Mutations in a minibinder against uroporphyrinogen-III C-methyltransferase

The target is a bacterial uroporphyrinogen-III C-methyltransferase, possibly a single domain of the enzyme. Its site consists of a beta strand and the helices and loops around it, with hydrophobic side chains bordered by lysines and arginines.

Target sequence: MGSTGKVYLVGAGPGDAGLLTMRGAELLRRADVVVYDALVNRELLALAPEAAEVIFGGKRPRDQAIAQDELNRLLAEKAGAGKAVVRLKG

Starting binder, 70 residues: MSDIFRVASSEEYLDQALGQFELDDDESKELYEEFKEFVRSLLSLGKKVEATFEIEDDGGGDNIIEITIR

Folding the sequences together gives this model.
Amino acid sequence: MGSTGKVYLVGAGPGDAGLLTMRGAELLRRADVVVYDALVNRELLALAPEAAEVIFGGKRPRDQAIAQDELNRLLAEKAGAGKAVVRLKG
Amino acid sequence: MSDIFRVASSEEYLDQALGQFELDDDESKELYEEFKEFVRSLLSLGKKVEATFEIEDDGGGDNIIEITIR
């Protein structure tokens, strides 16, 4: 049987890290991969396990942006490898 | 609260499922647009996709979309 991949899109907003729900924190603590954007409160990244792969996949003002199709391919690739992927969006 | 919505085949179903939620702010709209783009990409790769929407309160808290790829 092929493995089932999971991607969690988590809209955490740019607010206080303490406003993250218990469910959001649980997902981060179990993530194998966390992909975040520039608007995310970076304190949230500390919830991810030390072994988790943390990837900047968001848009930067005035800099460069990862094309949405490239980001989507990355998410699918990690999930297809059997990893729990959290896309943390600010 | 959470609702389970299965996205089996088409963008029409995505719009129908998302129409059940009030999209009153730009952050929610952006999240759901990203979700739609992601599912569209998965479907083009021949994947089967299931999604669970976990909405906190009246849309002011975290929005979580669990996407299962088969």

Strand 3 of the binder pairs with target G5, V7 and L9 through backbone hydrogen bonds, while binder helix 2 lies alongside. All structures and binding effects here are computed estimates that await experimental testing. Each step mutates the parent, meaning the best binder so far. Residues belong to the binder unless labelled as the target's.

Step 1 changes F to L at position 35, L to Y at 42 and I to T at 64. F35 contacts target L9, L42 grazes target A76, and I64 rests against target V10, R23 and L27. Under these mutations, predicted binding is worse. Y42 meets target A76, but L35 and T64 barely reach their neighbours, suggesting a cost from lost hydrophobic packing.

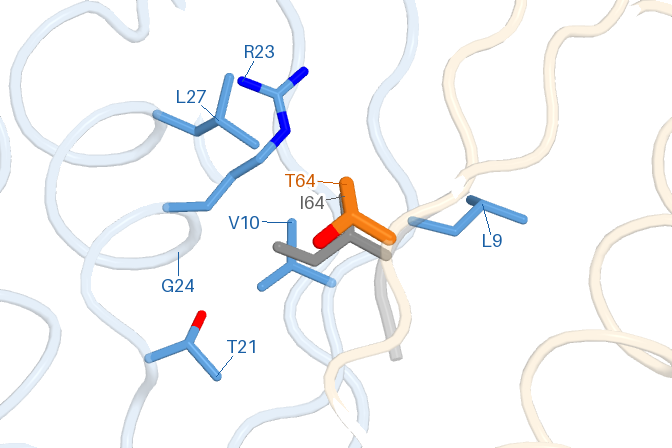
I to T at position 64 near target V10, R23 and L27, with the old side chain gray, the new one orange and target residues blue. Only one of the repeated predictions is pictured each time, with dashes for its possible hydrogen bonds; the text follows the consensus of the predictions, so the two can differ.

Step 2 changes F to N at position 38 and E to R at 66. F38 sits among target V7, N72, L75 and A76, while E66 forms a salt bridge with target K6 and a hydrogen bond with target Y8. With both in place, the binder is predicted to fall far short of the parent. No reliable pose emerges. Losing the aromatic ring and placing a positive charge beside a lysine are both plausible causes.

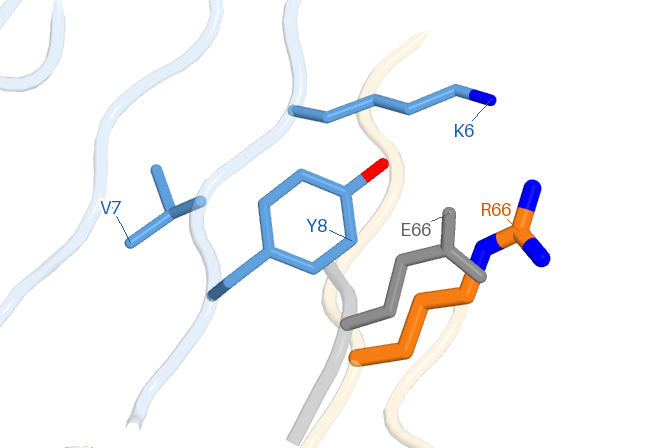
E to R at position 66, with target K6, V7 and Y8.

Step 3 changes E to Y at position 54, E to Q at 66 and R to L at 70. The glutamates pair with target R23 and K6, respectively, and R70 grazes target T4. For this variant, computed binding strength holds about level. Y54 lies against target R23 and Q66 against target K6 and Y8, so packing may substitute for the salt bridges.

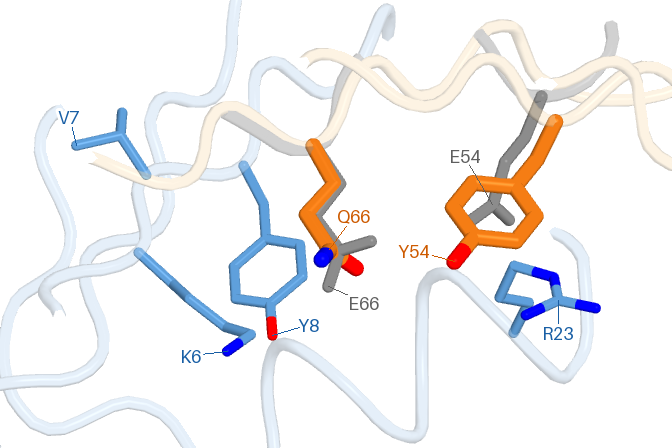
E to Q at position 66 and E to Y at 54, with target K6, Y8 and R23.

Step 4 changes E to R at position 34 and I to E at 69. E34 forms salt bridges with target R87 and K89, and the I69 backbone bonds to target G5. Under this pair, modelled binding is far worse. The binder cannot be placed with confidence. R34 may repel the basic target residues, and E69 may sit poorly where a nonpolar side chain was.

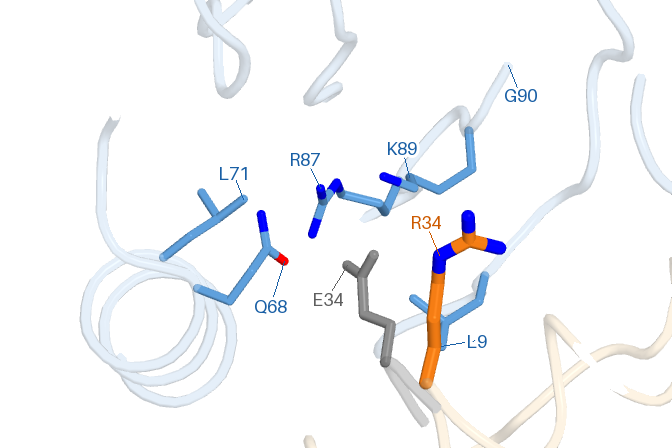
E to R at position 34, with target R87 and K89.

Step 5 changes L to I at position 31, which contacts target L9 and K89, and E to A at 66, the partner of target K6 and Y8. With these in place, the binder is expected to underperform the parent. I31 makes only glancing contact, and A66 keeps only its packing against target Y8. Either loss could contribute.

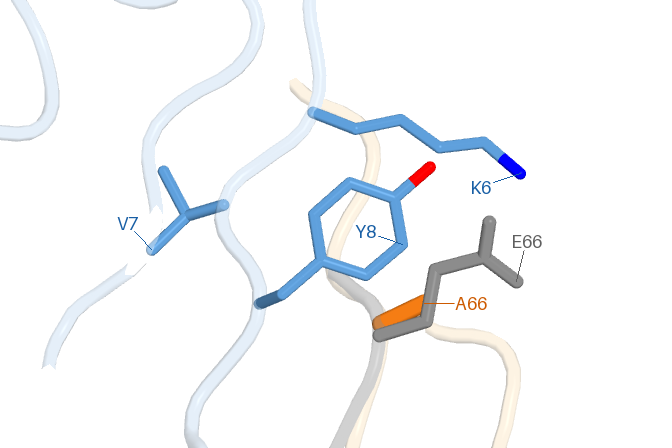
E to A at position 66, with target K6, V7 and Y8.

Step 6 changes E to Y at position 54, I to K at 67 and R to Y at 70. E54 pairs with target R23, I67 lies against target V7 and L9, and R70 grazes target T4. For this variant, predicted binding strength shrinks sharply. The pose is uncertain. Since Y54 is tolerated in step 3, a lysine facing hydrophobic residues is a likelier cause, though Y70 is not excluded.

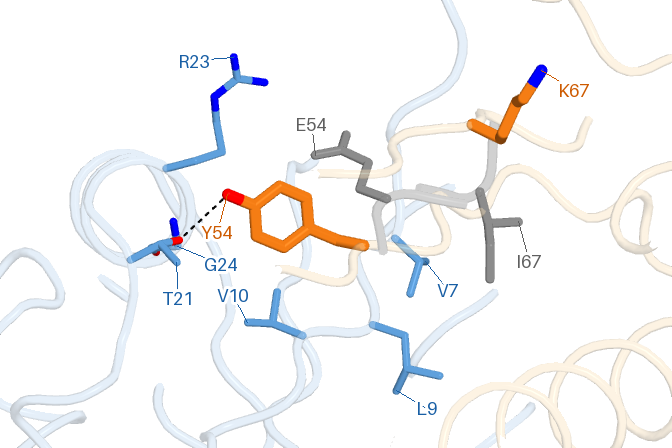
E to Y at position 54 and I to K at 67, with target V7, L9 and R23.

Step 7 changes E to Y at position 34, I to Q at 67 and T to I at 68. E34 pairs with target R87 and K89, I67 covers target V7 and L9, and T68 hydrogen bonds to target K6. Under these mutations, computed binding is far worse. No dependable structure results, but the exchange of polar and nonpolar character plausibly mismatches these surfaces.

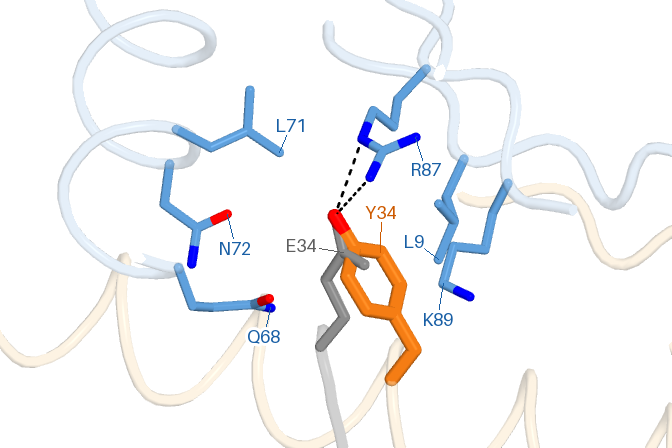
E to Y at position 34, with target L71, R87 and K89.

Step 8 changes E to I at positions 30 and 54, and D to G at 62. E30 grazes target K89, E54 pairs with target R23, and D62 touches target L20 and hydrogen bonds to target T21. With these in place, the binder is predicted to roughly match the parent. The isoleucines lean on target K89 and R23, perhaps on their aliphatic stems, which may offset the weaker contact at G62.

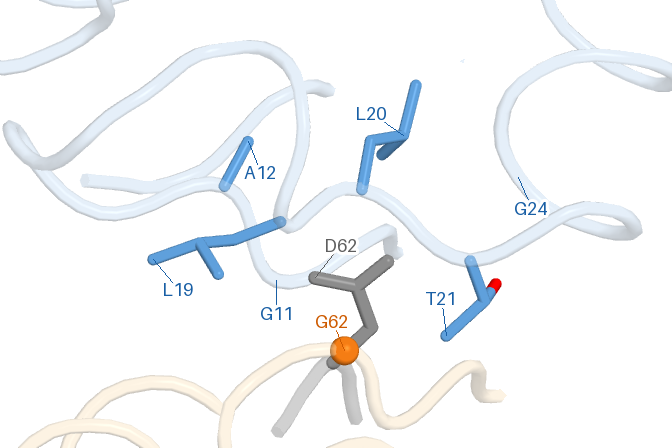
D to G at position 62, with target G11, L20 and T21.

Step 9 changes G to S at position 19, which has no stable target contact, and D to T at 62, beside target L20 and T21. For this variant, expected binding strength is about unchanged. Neither new residue engages the target, suggesting that the hydrogen bonds of D62 are dispensable.

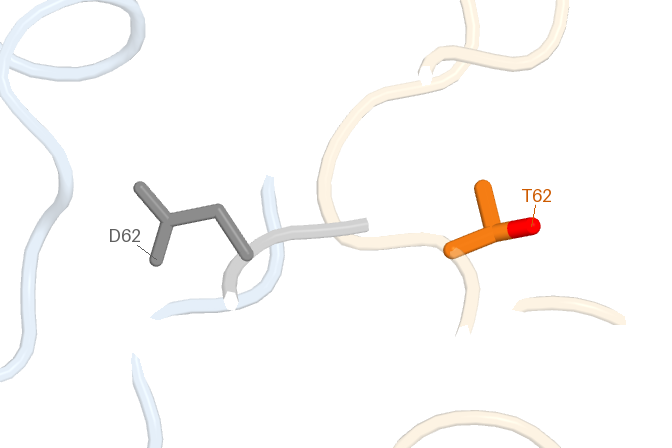
D to T at position 62, with the old binder overlaid on the new pose and no target residue close enough to draw.

Step 10 changes E to L at position 11, E to S at 37 and N to L at 63. E11 is off the interface, E37 touches target Q68, and the N63 backbone bonds to target G11. Under these mutations, predicted binding is better, and the variant becomes the parent. Both contacts survive, S37 adds a hydrogen bond to target N72, and E34 reaches target L71, although D62 releases target T21. The short hydroxyl side chain may suit this target helix, but its effect is not isolated.

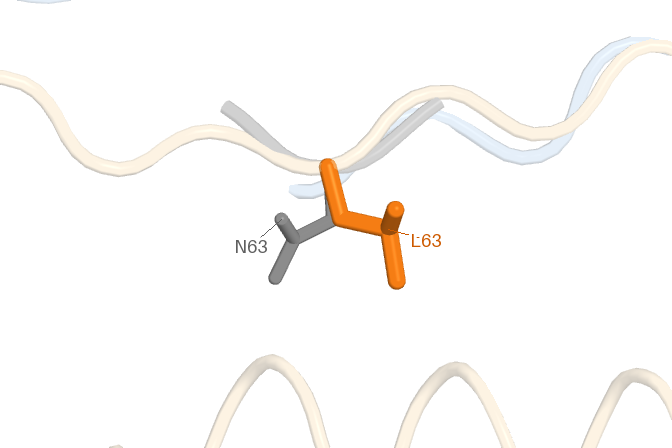
N to L at position 63, with no target residue close enough to draw.

Step 11 changes E to W at position 34 and L to E at 63. In this parent, E34 touches target L71 and pairs with target R87, while L63 bonds to target G11. With both in place, the modelled binder greatly underperforms the parent. E63 keeps the backbone bond, and W34 contacts target N72 and R87 without a salt bridge. F35, S37 and I64 lose packing, so the bulky ring may also unsettle the interface.

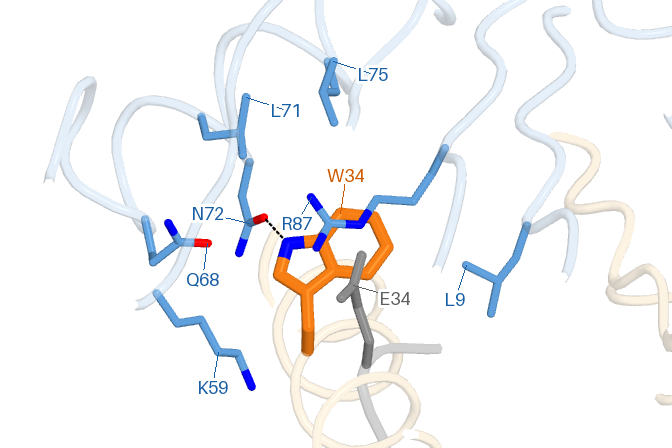
E to W at position 34, with target L71, N72 and R87.

Step 12 changes M to S at position 1, off the interface, and E to P at 56, which touches target T21. For this variant, computed binding strength grows, and both mutations are carried forward. Neither new residue contacts the target steadily, so contacts do not explain the gain. Proline might stiffen its loop.

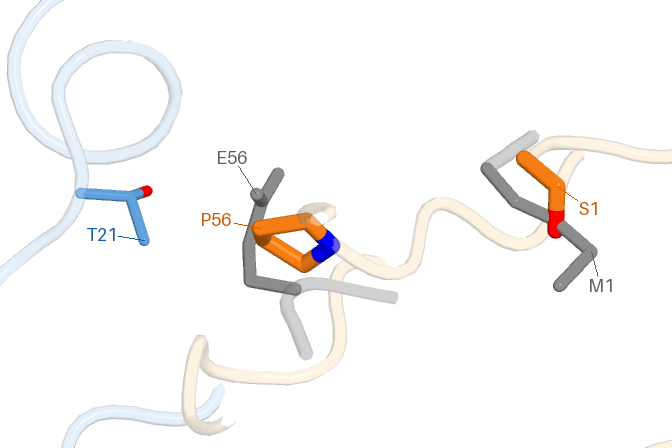
E to P at position 56 and M to S at 1, with target T21.

Step 13 changes G to T at position 61, T to Q at 68 and I to H at 69. G61 grazes target T21, T68 skims target T4 to K6, and I69 bonds to target G5. Under these mutations, expected binding is worse. Q68 meets target K6 and H69 meets target A79, but the backbone bond disappears and I67 loses packing against target V7. The end of the paired strand may be loosening.

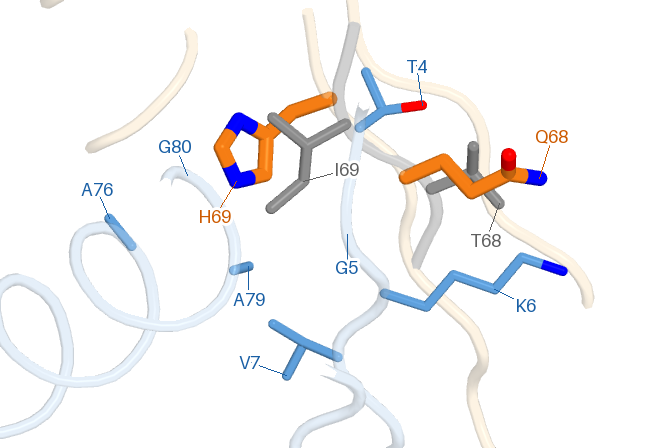
I to H at position 69 and T to Q at 68, with target G5, K6 and A79.

Step 14 changes D to Y at position 58, which lacks stable target contact, and E to S at 66, which engages target K6 and Y8. With these in place, the binder is predicted to perform much like the parent. Y58 stays unengaged and S66 still touches target Y8. As in step 3, the salt bridge seems replaceable.

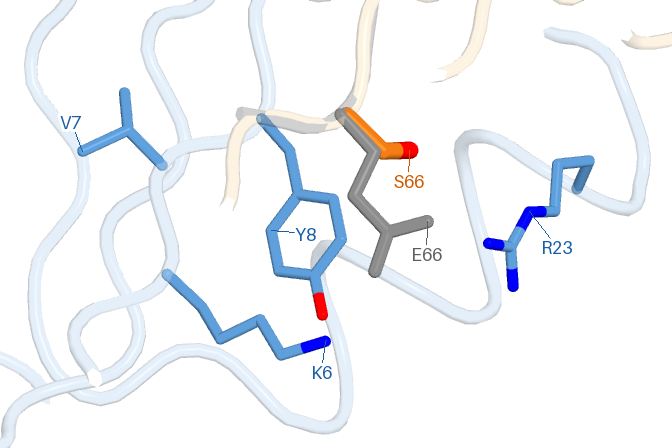
E to S at position 66, with target K6, Y8 and R23.

Step 15 changes D to E at position 3 and A to V at 8, both off the interface. For this variant, modelled binding strength grows, making it the new parent. Neither residue gains a target contact, although R70 now hydrogen bonds to target T4. Any benefit is presumably indirect, perhaps through the binder's own fold.

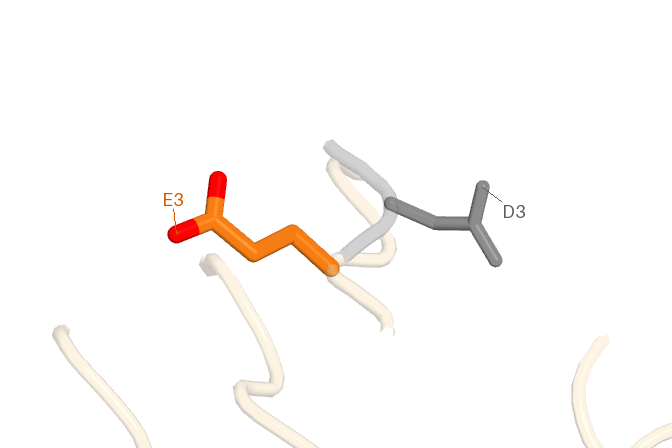
D to E at position 3, with the old binder overlaid on the new pose and no target residue within drawing range.

Step 16 changes I to M at position 65, I to D at 67 and R to Q at 70. The isoleucines provide backbone bonds and packing to target L9 and V7, and R70 bonds to target T4. Under these mutations, predicted binding is far worse. All three positions disengage, despite new contacts from helix 2. As with lysine and glutamine earlier, a polar side chain at 67 probably conflicts with the hydrophobic surface.

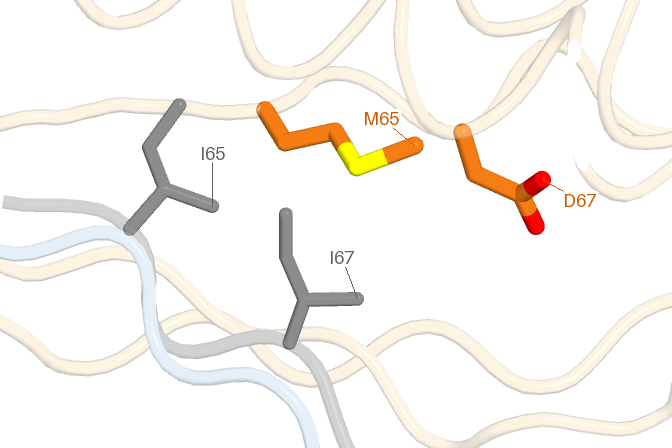
I to D at position 67 and I to M at 65, with the old binder overlaid on the new pose and no target residue near enough to show.

Step 17 changes D to E at position 15, E to M at 27 and L to I at 31. D15 is off the interface, E27 touches target G11 and bonds to the backbone of target A12 and G13, and L31 contacts target L9, V10 and K89. With these in place, the binder is computed to outbind the parent and replaces it. M27 lies against target G11, K89 and G90, and E30 gains a salt bridge with target K89. These gains may outweigh lighter packing by I31 and F35 and the lost hydrogen bonds at 27 and 63. I31 also appears in the unfavorable step 5, so it is a doubtful source of the gain.

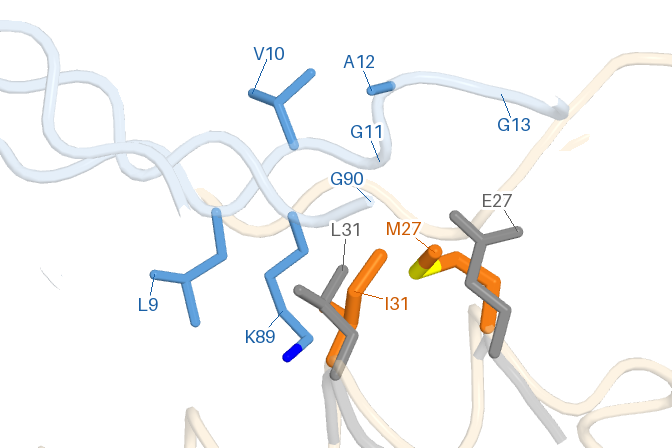
E to M at position 27 and L to I at 31, with target L9, G11, K89 and G90.

Step 18 changes S to A at position 41, I to L at 65 and E to Y at 66. S41 grazes target N72, the I65 backbone bonds to target L9, and E66 engages target K6 and Y8. For this variant, predicted binding strength drops steeply. Yet A41 and L65 gain packing, and Y66 reaches target Y8, R23 and L27. The salt bridge is gone, but steps 3 and 14 tolerate that, so the contacts leave the size of the drop unexplained.

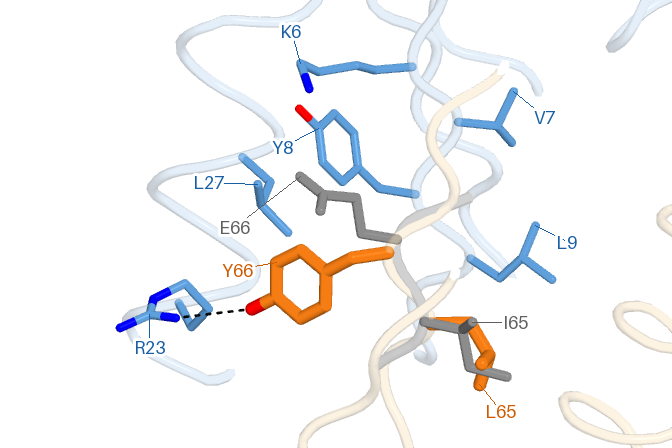
E to Y at position 66 and I to L at 65, with target K6, Y8, L9, R23 and L27.

Step 19 changes F to W at position 35, T to V at 68 and R to Q at 70. F35 and R70 lightly touch target L9 and T4, respectively, and T68 hydrogen bonds to target K6. Under these mutations, computed binding is far worse. W35 and Q70 remain marginal contacts, while V68 trades the hydrogen bond for packing. These small differences hardly explain the result, though tryptophan might strain the binder's fold.

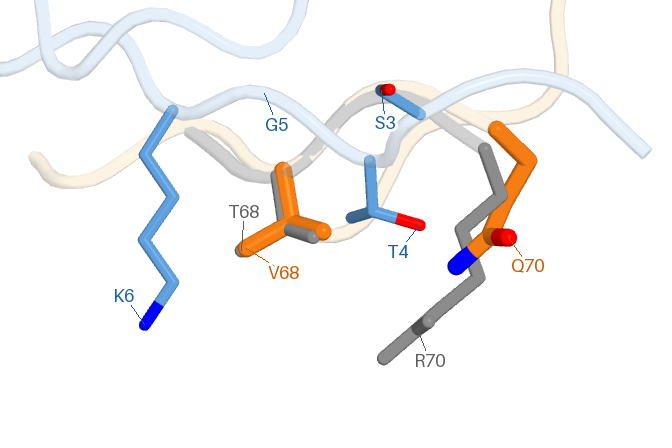
T to V at position 68 and R to Q at 70, with target T4, G5 and K6.

The best design is the product of step 17, predicted to bind far better than the start. It carries S1, E3, V8, L11, E15, M27, I31, S37, P56 and L63, and its interface is modelled with confidence.

Final binder: SSEIFRVVSSLEYLEQALGQFELDDDMSKEIYEEFKSFVRSLLSLGKKVEATFEIPDDGGGDLIIEITIR

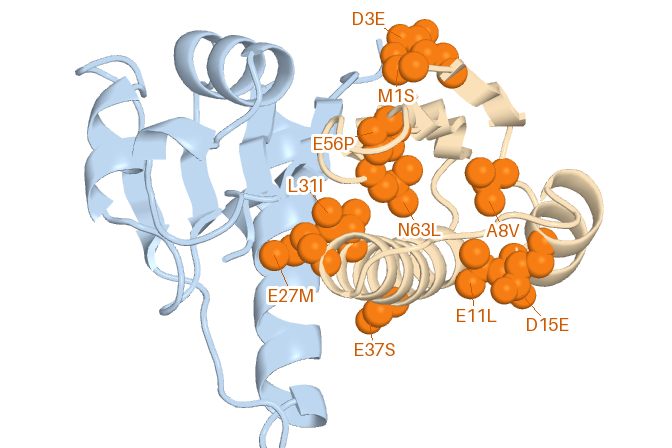
The final complex, with the target pale blue, the binder pale orange and side chains that differ from the start as orange spheres.

The predictions favor a binder strand whose backbone at 65, 67 and 69 pairs with target L9, V7 and G5. They favor keeping isoleucine at those positions and at 64, which faces target R23 and L27, with threonine at 68 beside target K6. Along helix 2, they favor aromatic F38 among target V7, L75 and A76, acidic E34 and E30 near target R87 and K89, small polar S37 at target N72, and flexible nonpolar M27 near target G11 and K89. Glutamates at 54 and 66 complement target R23 and K6, although tyrosine or isoleucine at 54 and glutamine or serine at 66 are tolerated, as is glycine or threonine at 62. Positions off the interface can also help.

The predictions disfavor variants with polar or charged residues at 38, 64, 67 or 69, a basic or aromatic residue at 34, arginine, alanine or tyrosine at 66, or replacements for F35 and T68. Because every step combines mutations, each of these single-position preferences remains an inference.